The target is a RinA family phage transcriptional regulator from Clostridia, possibly a single domain of it. The site of interest is a helical surface that mixes aromatic, aliphatic and charged side chains.

Target sequence: MRLEPGWAVKTLEHYLYNYYDEIRKLHNIKKNIIEASPSQFQEAGGGGINHMSNPTELKGIKLASNKDIIEKEKWLKVVKDVIKNAEIHDKLSGTKYFMLINKKYFDELCEDQICEELHIERATYYVWKREILMMGINLATAIGLIKYDDFLKKSKTDKIKAG

The binder is an antibody Fv, starting from: VH: EVKLVESGPELKKPGETVKISCKASGFTLTDYFMNWVKQAPGKGLKWMGWINPIYSVTTYADDFKGRFAFSLETSASTAYLQINNLKNEDTATYFCARSESPGFGMDYWGQGTTLTVSS VL: DIVMTQAPATLSVTPGDRVSLSCRASQSINHFLYWYQQKSHESPRLLLKYASILESGIPSRFSGSGSGSDFTLTINSVEPEDVGMYYCQNNYSSPSTFGGGTKLEIK

Backbone model:
Amino acid sequence: MRLEPGWAVKTLEHYLYNYYDEIRKLHNIKKNIIEASPSQFQEAGGGGINHMSNPTELKGIKLASNKDIIEKEKWLKVVKDVIKNAEIHDKLSGTKYFMLINKKYFDELCEDQICEELHIERATYYVWKREILMMGINLATAIGLIKYDDFLKKSKTDKIKAG
Amino acid sequence: EVKLVESGPELKKPGETVKISCKASGFTLTDYFMNWVKQAPGKGLKWMGWINPIYSVTTYADDFKGRFAFSLETSASTAYLQINNLKNEDTATYFCARSESPGFGMDYWGQGTTLTVSS
Amino acid sequence: DIVMTQAPATLSVTPGDRVSLSCRASQSINHFLYWYQQKSHESPRLLLKYASILESGIPSRFSGSGSGSDFTLTINSVEPEDVGMYYCQNNYSSPSTFGGGTKLEIK
């Protein structure tokens, strides 16, 4: 039984599996927007052009207002914070969440191999995986990637399945 | 502007204690991990560990468990490295460096604090 | 602990040369490798993230490649200001570990 919207778990796992690639894609997108203007746009900093916006400042506004870039940045921040919280949790509780993330999502090992390498039982693997994913769902909710209405739809779906 | 400014050089005798400071500006200290890195004269870089400001959770590399303590003064945006019972082998430059997470690189470094321990 | 091995220990070059510095990990570290430059009497400076992504403000003559356990830093046309030590760093697992460094010097 899922405790959260299924699309959100899929999206979170997409960014976990593709963390390096998505960082690289975002870097290239930003680089292409900035480098689309030749260096002559940098001369707009002359004192007599108060009516014309600085081209670099306009590109910064375009980058900041691009919904696709903003959403991608937010999801990448969620994954970064999951990794951070996993390692902190491991130090506090003696778990291996950080290594589970590395082996499952970055190395893409199968469940049996992960359990063997971490010296954990299959039941423990699913508990830890759920805890890691819930860290991400909570973080994504806190920064507005998941709305209250999405949980309302999830709740109606879960009531039907549980019934 | 992100900056990390460490305290000045230290000259100490074996058995003494030193406390090196690392003052952060241009960013919120509680959003980052503060790392400490040792570089003995003519040697490479050796990671000592990190401290997270929000949770006061520390990690020390094996060679730095015991005599070494990381701490924070969040109100002053300052991280500290304390070394107790100094030994000649502690002679080194000590860097503070921030990272967003243990799995990420150290993007800003202090200028280093040179410590000399001699009789 | 993951051991990081850099080669060569010292690399003497002429300005304009294309050079490559090797970094090997004792086990796979995926893409969690970082390159640093340390000039004489300075603190390290981050050059490359995730093995291949250039840090902001770093000249484009620097590039990185590799994944898993074998990594390369390339300087496609060495300049005199590139003299210094180059370190790779594992950030895949704790403890984080540095390679022994490669000294780049001008003939």

Binder residues carry H: (heavy) or L: (light), target residues have no prefix, and numbering is sequential along each chain. All structures and outcomes here are computed, and none comes from an assay. Each candidate is made from the parent, the best design so far. The starting design has no reliable modeled pose.

## Candidate 1

The H:F33->A/H:F104->W/L:F32->N/L:L54->I variant is predicted to engage the target less strongly than the parent. Neither design docks convincingly, so no contacts explain the difference.

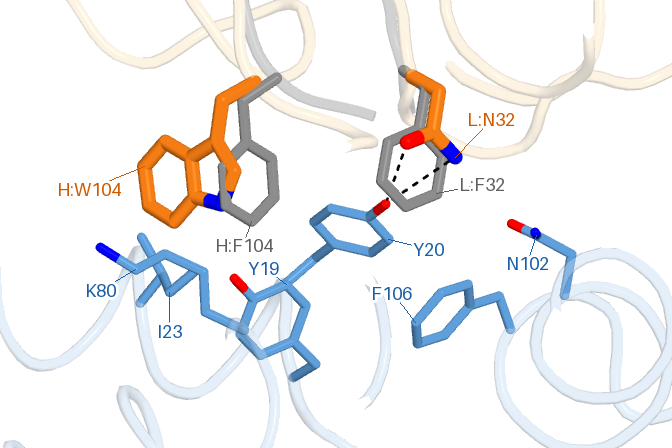
H:F104->W and L:F32->N with Y19, Y20, K80 and N102; old side chains are gray, new ones orange and target residues blue. Only one of the repeated predictions is pictured each time, with dashes for its possible hydrogen bonds; the discussion ignores those that don't recur across predictions.

## Candidate 2

For H:S101->E/L:F32->S, the computed binding is about level with the parent's. Adding a charge to CDR-H3 while removing a ring from CDR-L1 leaves the pose unresolved, and the parent stays.

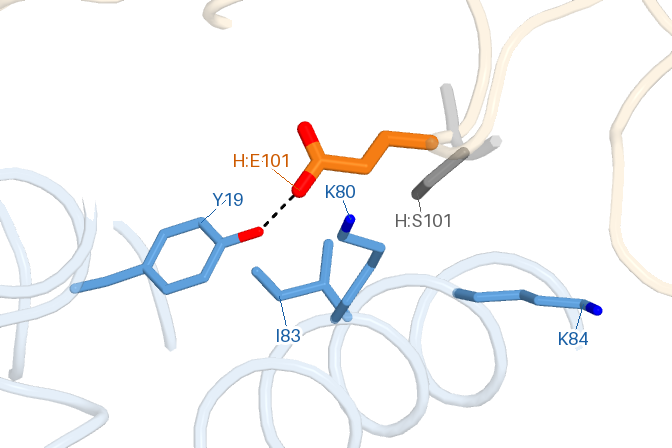
H:S101->E with Y19, K80, I83 and K84.

## Candidate 3

The modeling suggests that H:N52->G/L:N30->D/L:S52->I/L:S93->G loosens binding. Two new glycines could make the loops floppier, but without a dependable pose the cause is unknown.

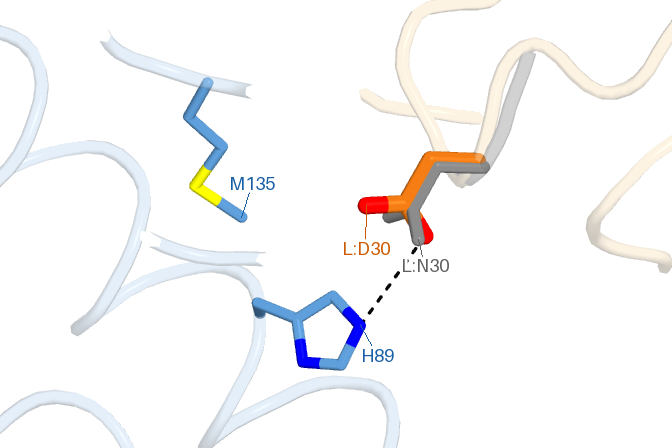
L:N30->D with H89 and M135, the old binder overlaid on the new pose.

## Candidate 4

With H:Y55->A/L:F32->L, predicted engagement wanes. Both replacements remove aromatic rings, in CDR-H2 and CDR-L1, though again there is no trustworthy interface to inspect.

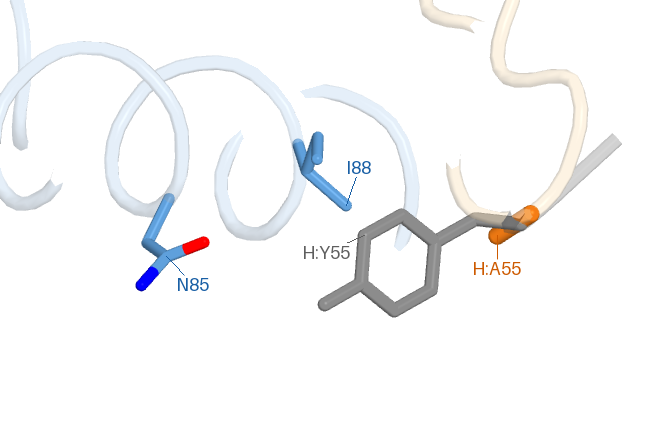
H:Y55->A with N85 and I88.

## Candidate 5

The H:F104->S/L:F32->Q variant shows greatly improved predicted binding and becomes the parent. A defined pose appears. In CDR-L1, L:Q32 rests against Y20 and hydrogen-bonds to both Y20 and N102, while H:S104 in CDR-H3 makes no lasting contact.

Glutamine's amide can donate and accept hydrogen bonds, and it reaches farther than the asparagine or serine tried earlier. That makes it a plausible anchor, although the two replacements are not tested separately.

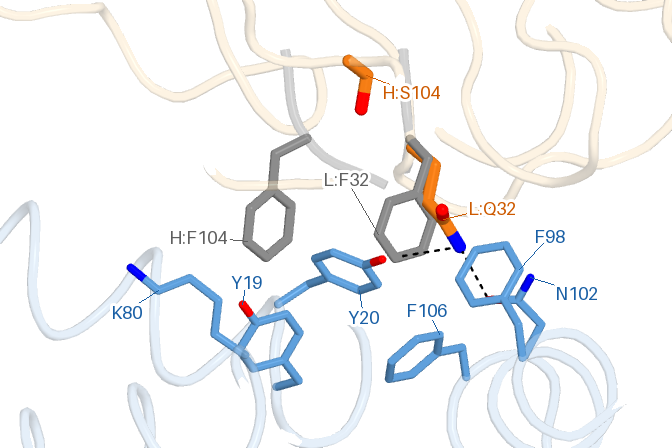
L:F32->Q and H:F104->S with Y19, Y20, K80 and N102.

## Candidate 6

The H:F33->M/H:V57->P/L:Y92->T/L:S93->D variant is expected to engage far less strongly than the parent. Its pose becomes uncertain.

In the parent, H:F33 lies against K84 and I88, and H:V57 against K91 and L92. In CDR-L3, L:Y92 contacts M99, N102 and D107, hydrogen-bonding to D107 and, through backbone, to N102. L:S93 only grazes F98 and M99. Threonine is probably too short to cover the tyrosine's patch, but any of these replacements could contribute.

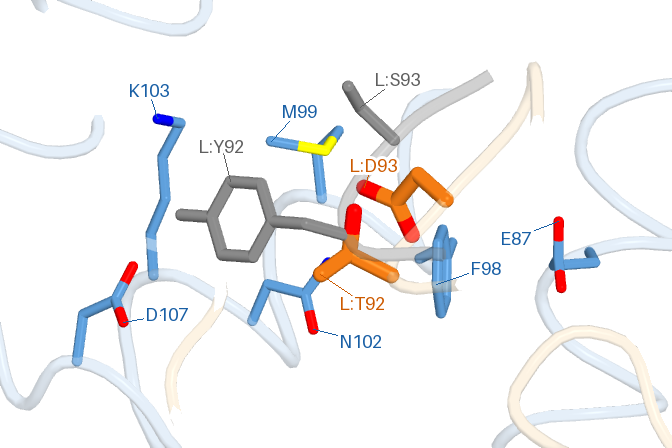
L:Y92->T and L:S93->D with F98, M99, N102 and D107, the variant overlaid on the parent's pose.

## Candidate 7

For L:L54->P, the computed result is a gain in binding, and the replacement is carried forward. In CDR-L2, leucine only brushes the target's H27, whereas proline packs against it. Neighboring L:I53 loses its contact with I23. Proline's compact ring restricts the backbone and may hold the loop against the histidine.

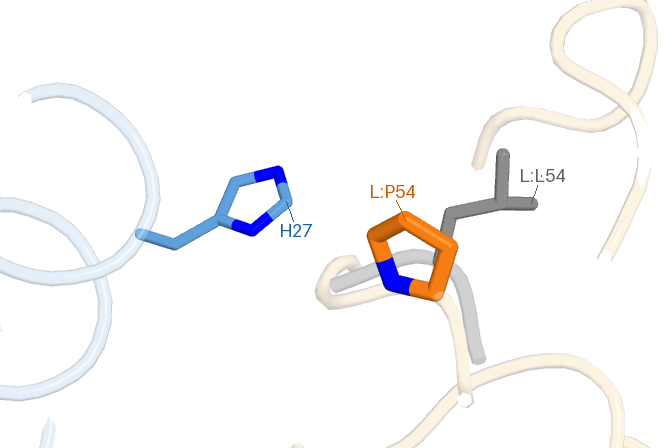
L:L54->P with H27.

## Candidate 8

The modeled complex suggests that H:N52->Y/H:G103->A/H:S104->F/L:H31->K tightens binding, making this the new parent.

H:Y52 keeps the asparagine's contact with I88 and adds packing and a hydrogen bond with K84. Positions H:103 and H:104 previously made no steady contact. Now H:A103 touches F98 and forms a backbone hydrogen bond with E87, and H:F104 nestles against Y19, K80 and I83. L:K31 lies against Y20, as histidine did. Elsewhere, H:S101 gains packing on K84 and a hydrogen bond to E87, and L:N30 bonds to the backbone of F106.

The added rings suit the hydrocarbon stems of lysines and their nonpolar neighbors, though credit belongs to the whole set. H:F104 restores the starting residue, so serine there is unnecessary for a defined pose.

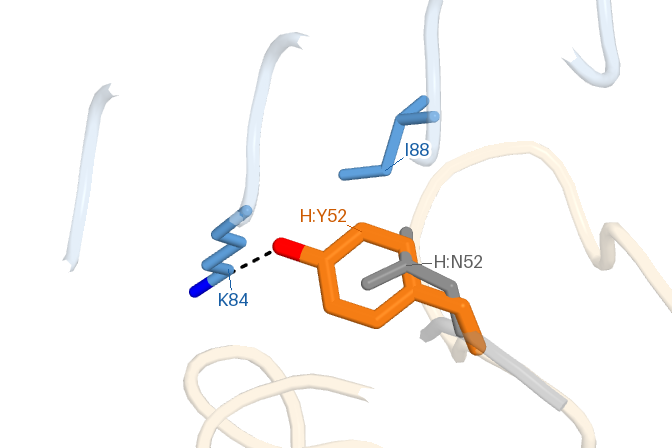
H:N52->Y with K84 and I88.

## Candidate 9

With H:Y52->Q/L:Y50->F, predicted engagement persists about unchanged, and the parent stays. H:Q52 keeps I88 but lets go of K84. L:F50 still covers Y19, Y20 and I23, but lacks the hydroxyl to hydrogen-bond with Y19. Meanwhile H:E100 gains packing on K80, L:I53 regains I23, and L:Y92 loses packing on D107. Both tyrosine hydrogen bonds seem dispensable, or else the new contacts offset their loss.

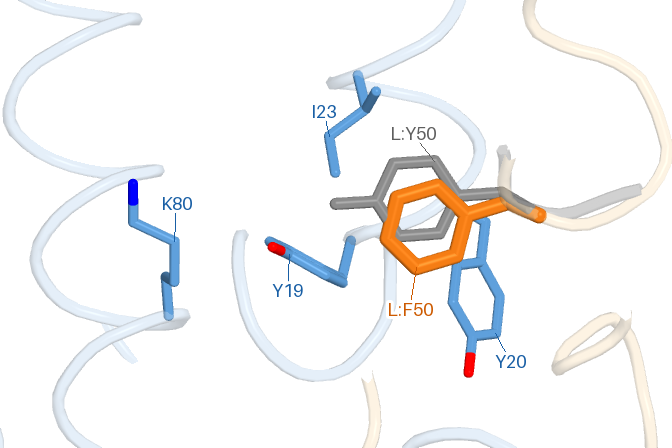
L:Y50->F with Y19, Y20, I23 and K80.

## Candidate 10

The H:Y52->D/H:Y55->Q/H:F104->W/L:N30->G variant shows sharply reduced predicted binding. No reliable pose remains.

In CDR-H2, polar side chains replace two rings that cover I88, one of them, H:Y55, also reaching L92. Glycine removes the side chain from L:N30, which touches F106 and hydrogen-bonds to its backbone and to D107. Tryptophan may be too bulky beside Y19, K80 and I83. These effects cannot be separated.

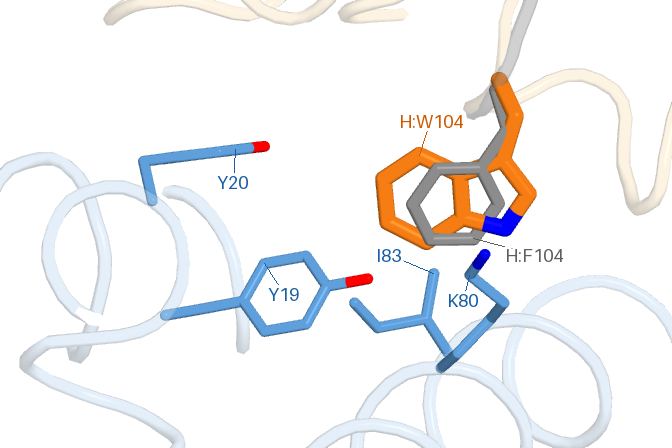
H:F104->W with Y19, Y20, K80 and I83.

## Candidate 11

The H:Y52->L/H:P102->F/H:F104->V/L:Q32->F variant is modeled to engage much less strongly than the parent. L:F32 touches F106 but gives up glutamine's bonds to Y20 and N102. H:V104 scarcely reaches Y19 and misses K80 and I83, while H:L52 retains only I88. Also lost are H:F33 on I88, H:W50 on K91 and the H:S101 bond to E87.

H:F102 keeps proline's packing on E87 and adds F98 and a backbone bond to E87, and L:I53 regains I23. These gains apparently cannot repay the losses across both chains.

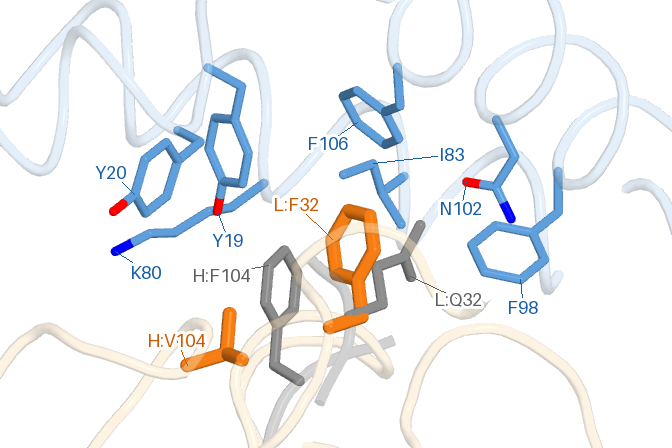
L:Q32->F and H:F104->V with Y19, Y20, K80, I83, N102 and F106.

## Candidate 12

For H:D31->F, the computed result is a large loss of binding. The contacts do not explain it: this CDR-H1 position keeps its backbone hydrogen bond to K84, and H:T59 gains a bond to K91. Perhaps aspartate's negative charge complements the nearby lysine, while phenylalanine leaves a nonpolar ring exposed.

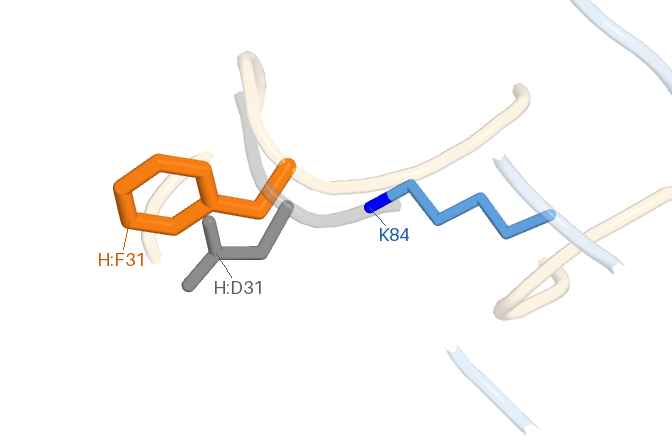
H:D31->F with K84.

## Candidate 13

The modeling suggests that H:E100->L greatly loosens binding. The parent's CDR-H3 glutamate forms a salt bridge with K80, and with leucine the pose is no longer dependable. Leucine is similar in size but uncharged, so this single replacement points to the charge pair as an anchor.

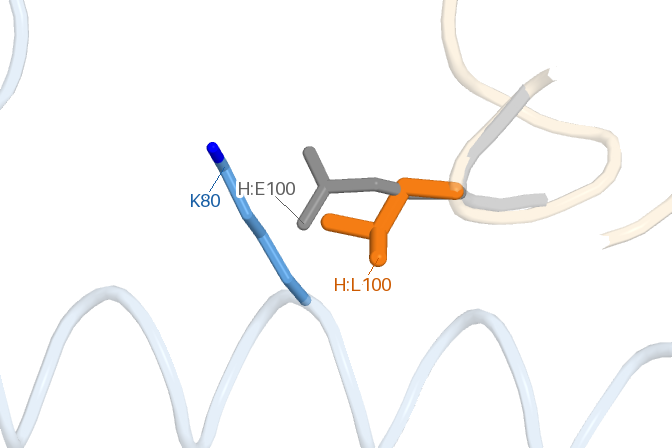
H:E100->L with K80, the variant overlaid on the parent's pose.

## Candidate 14

With L:S96->Y, predicted engagement holds roughly steady, and the parent stays. The CDR-L3 serine makes no persistent contact, whereas tyrosine packs against F98 and hydrogen-bonds to E87. However, H:A103 loses its backbone bond to E87, so the replacement may simply trade one partner for another.

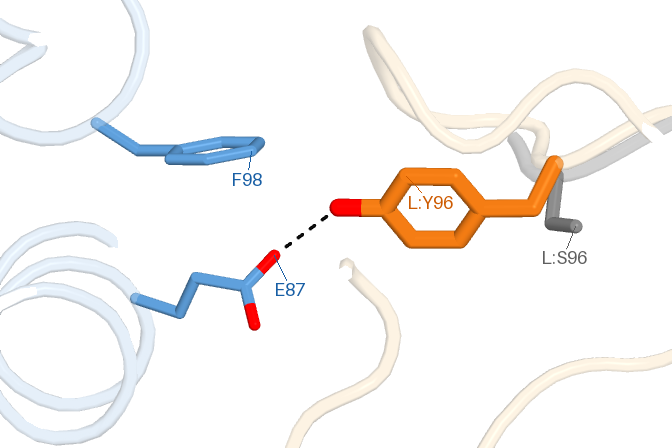
L:S96->Y with E87 and F98.

## The resulting design

Candidate 8 is best overall, with a confidently modeled interface and far better predicted binding than the start. It carries H:N52->Y/H:G103->A/L:H31->K/L:F32->Q/L:L54->P.

Its sequence: VH: EVKLVESGPELKKPGETVKISCKASGFTLTDYFMNWVKQAPGKGLKWMGWIYPIYSVTTYADDFKGRFAFSLETSASTAYLQINNLKNEDTATYFCARSESPAFGMDYWGQGTTLTVSS VL: DIVMTQAPATLSVTPGDRVSLSCRASQSINKQLYWYQQKSHESPRLLLKYASIPESGIPSRFSGSGSGSDFTLTINSVEPEDVGMYYCQNNYSSPSTFGGGTKLEIK

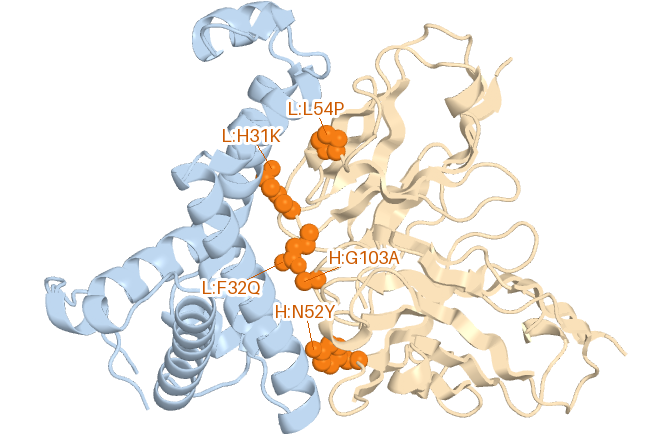
The whole complex, with the target pale blue, the binder pale orange and side chains that differ from the start as orange spheres.

## What this target wants

The predictions favor acidic residues near the target's lysines: H:E100 paired with K80, and H:D31 near K84. These have the clearest evidence, because a lone hydrophobic replacement at either greatly weakens predicted binding. A lone replacement also supports proline at L:54, against H27.

With less certainty, they favor glutamine at L:32 bridging Y20 and N102, asparagine at L:30 beside F106 and D107, and tyrosine at L:92 across M99, N102 and D107. Aromatic rings supply much of the packing: H:F104 on Y19, K80 and I83, H:F33 and H:Y55 around I88, and L:Y50 on Y19, Y20 and I23. H:S101 and the H:A103 backbone provide partners for E87.

H:52 and L:50 tolerate glutamine and phenylalanine together, and L:96 accepts tyrosine. Avoid trading the acidic or amide contacts for hydrophobic bulk, or stripping several packing rings at once. An added contact may bring nothing if it displaces an existing one.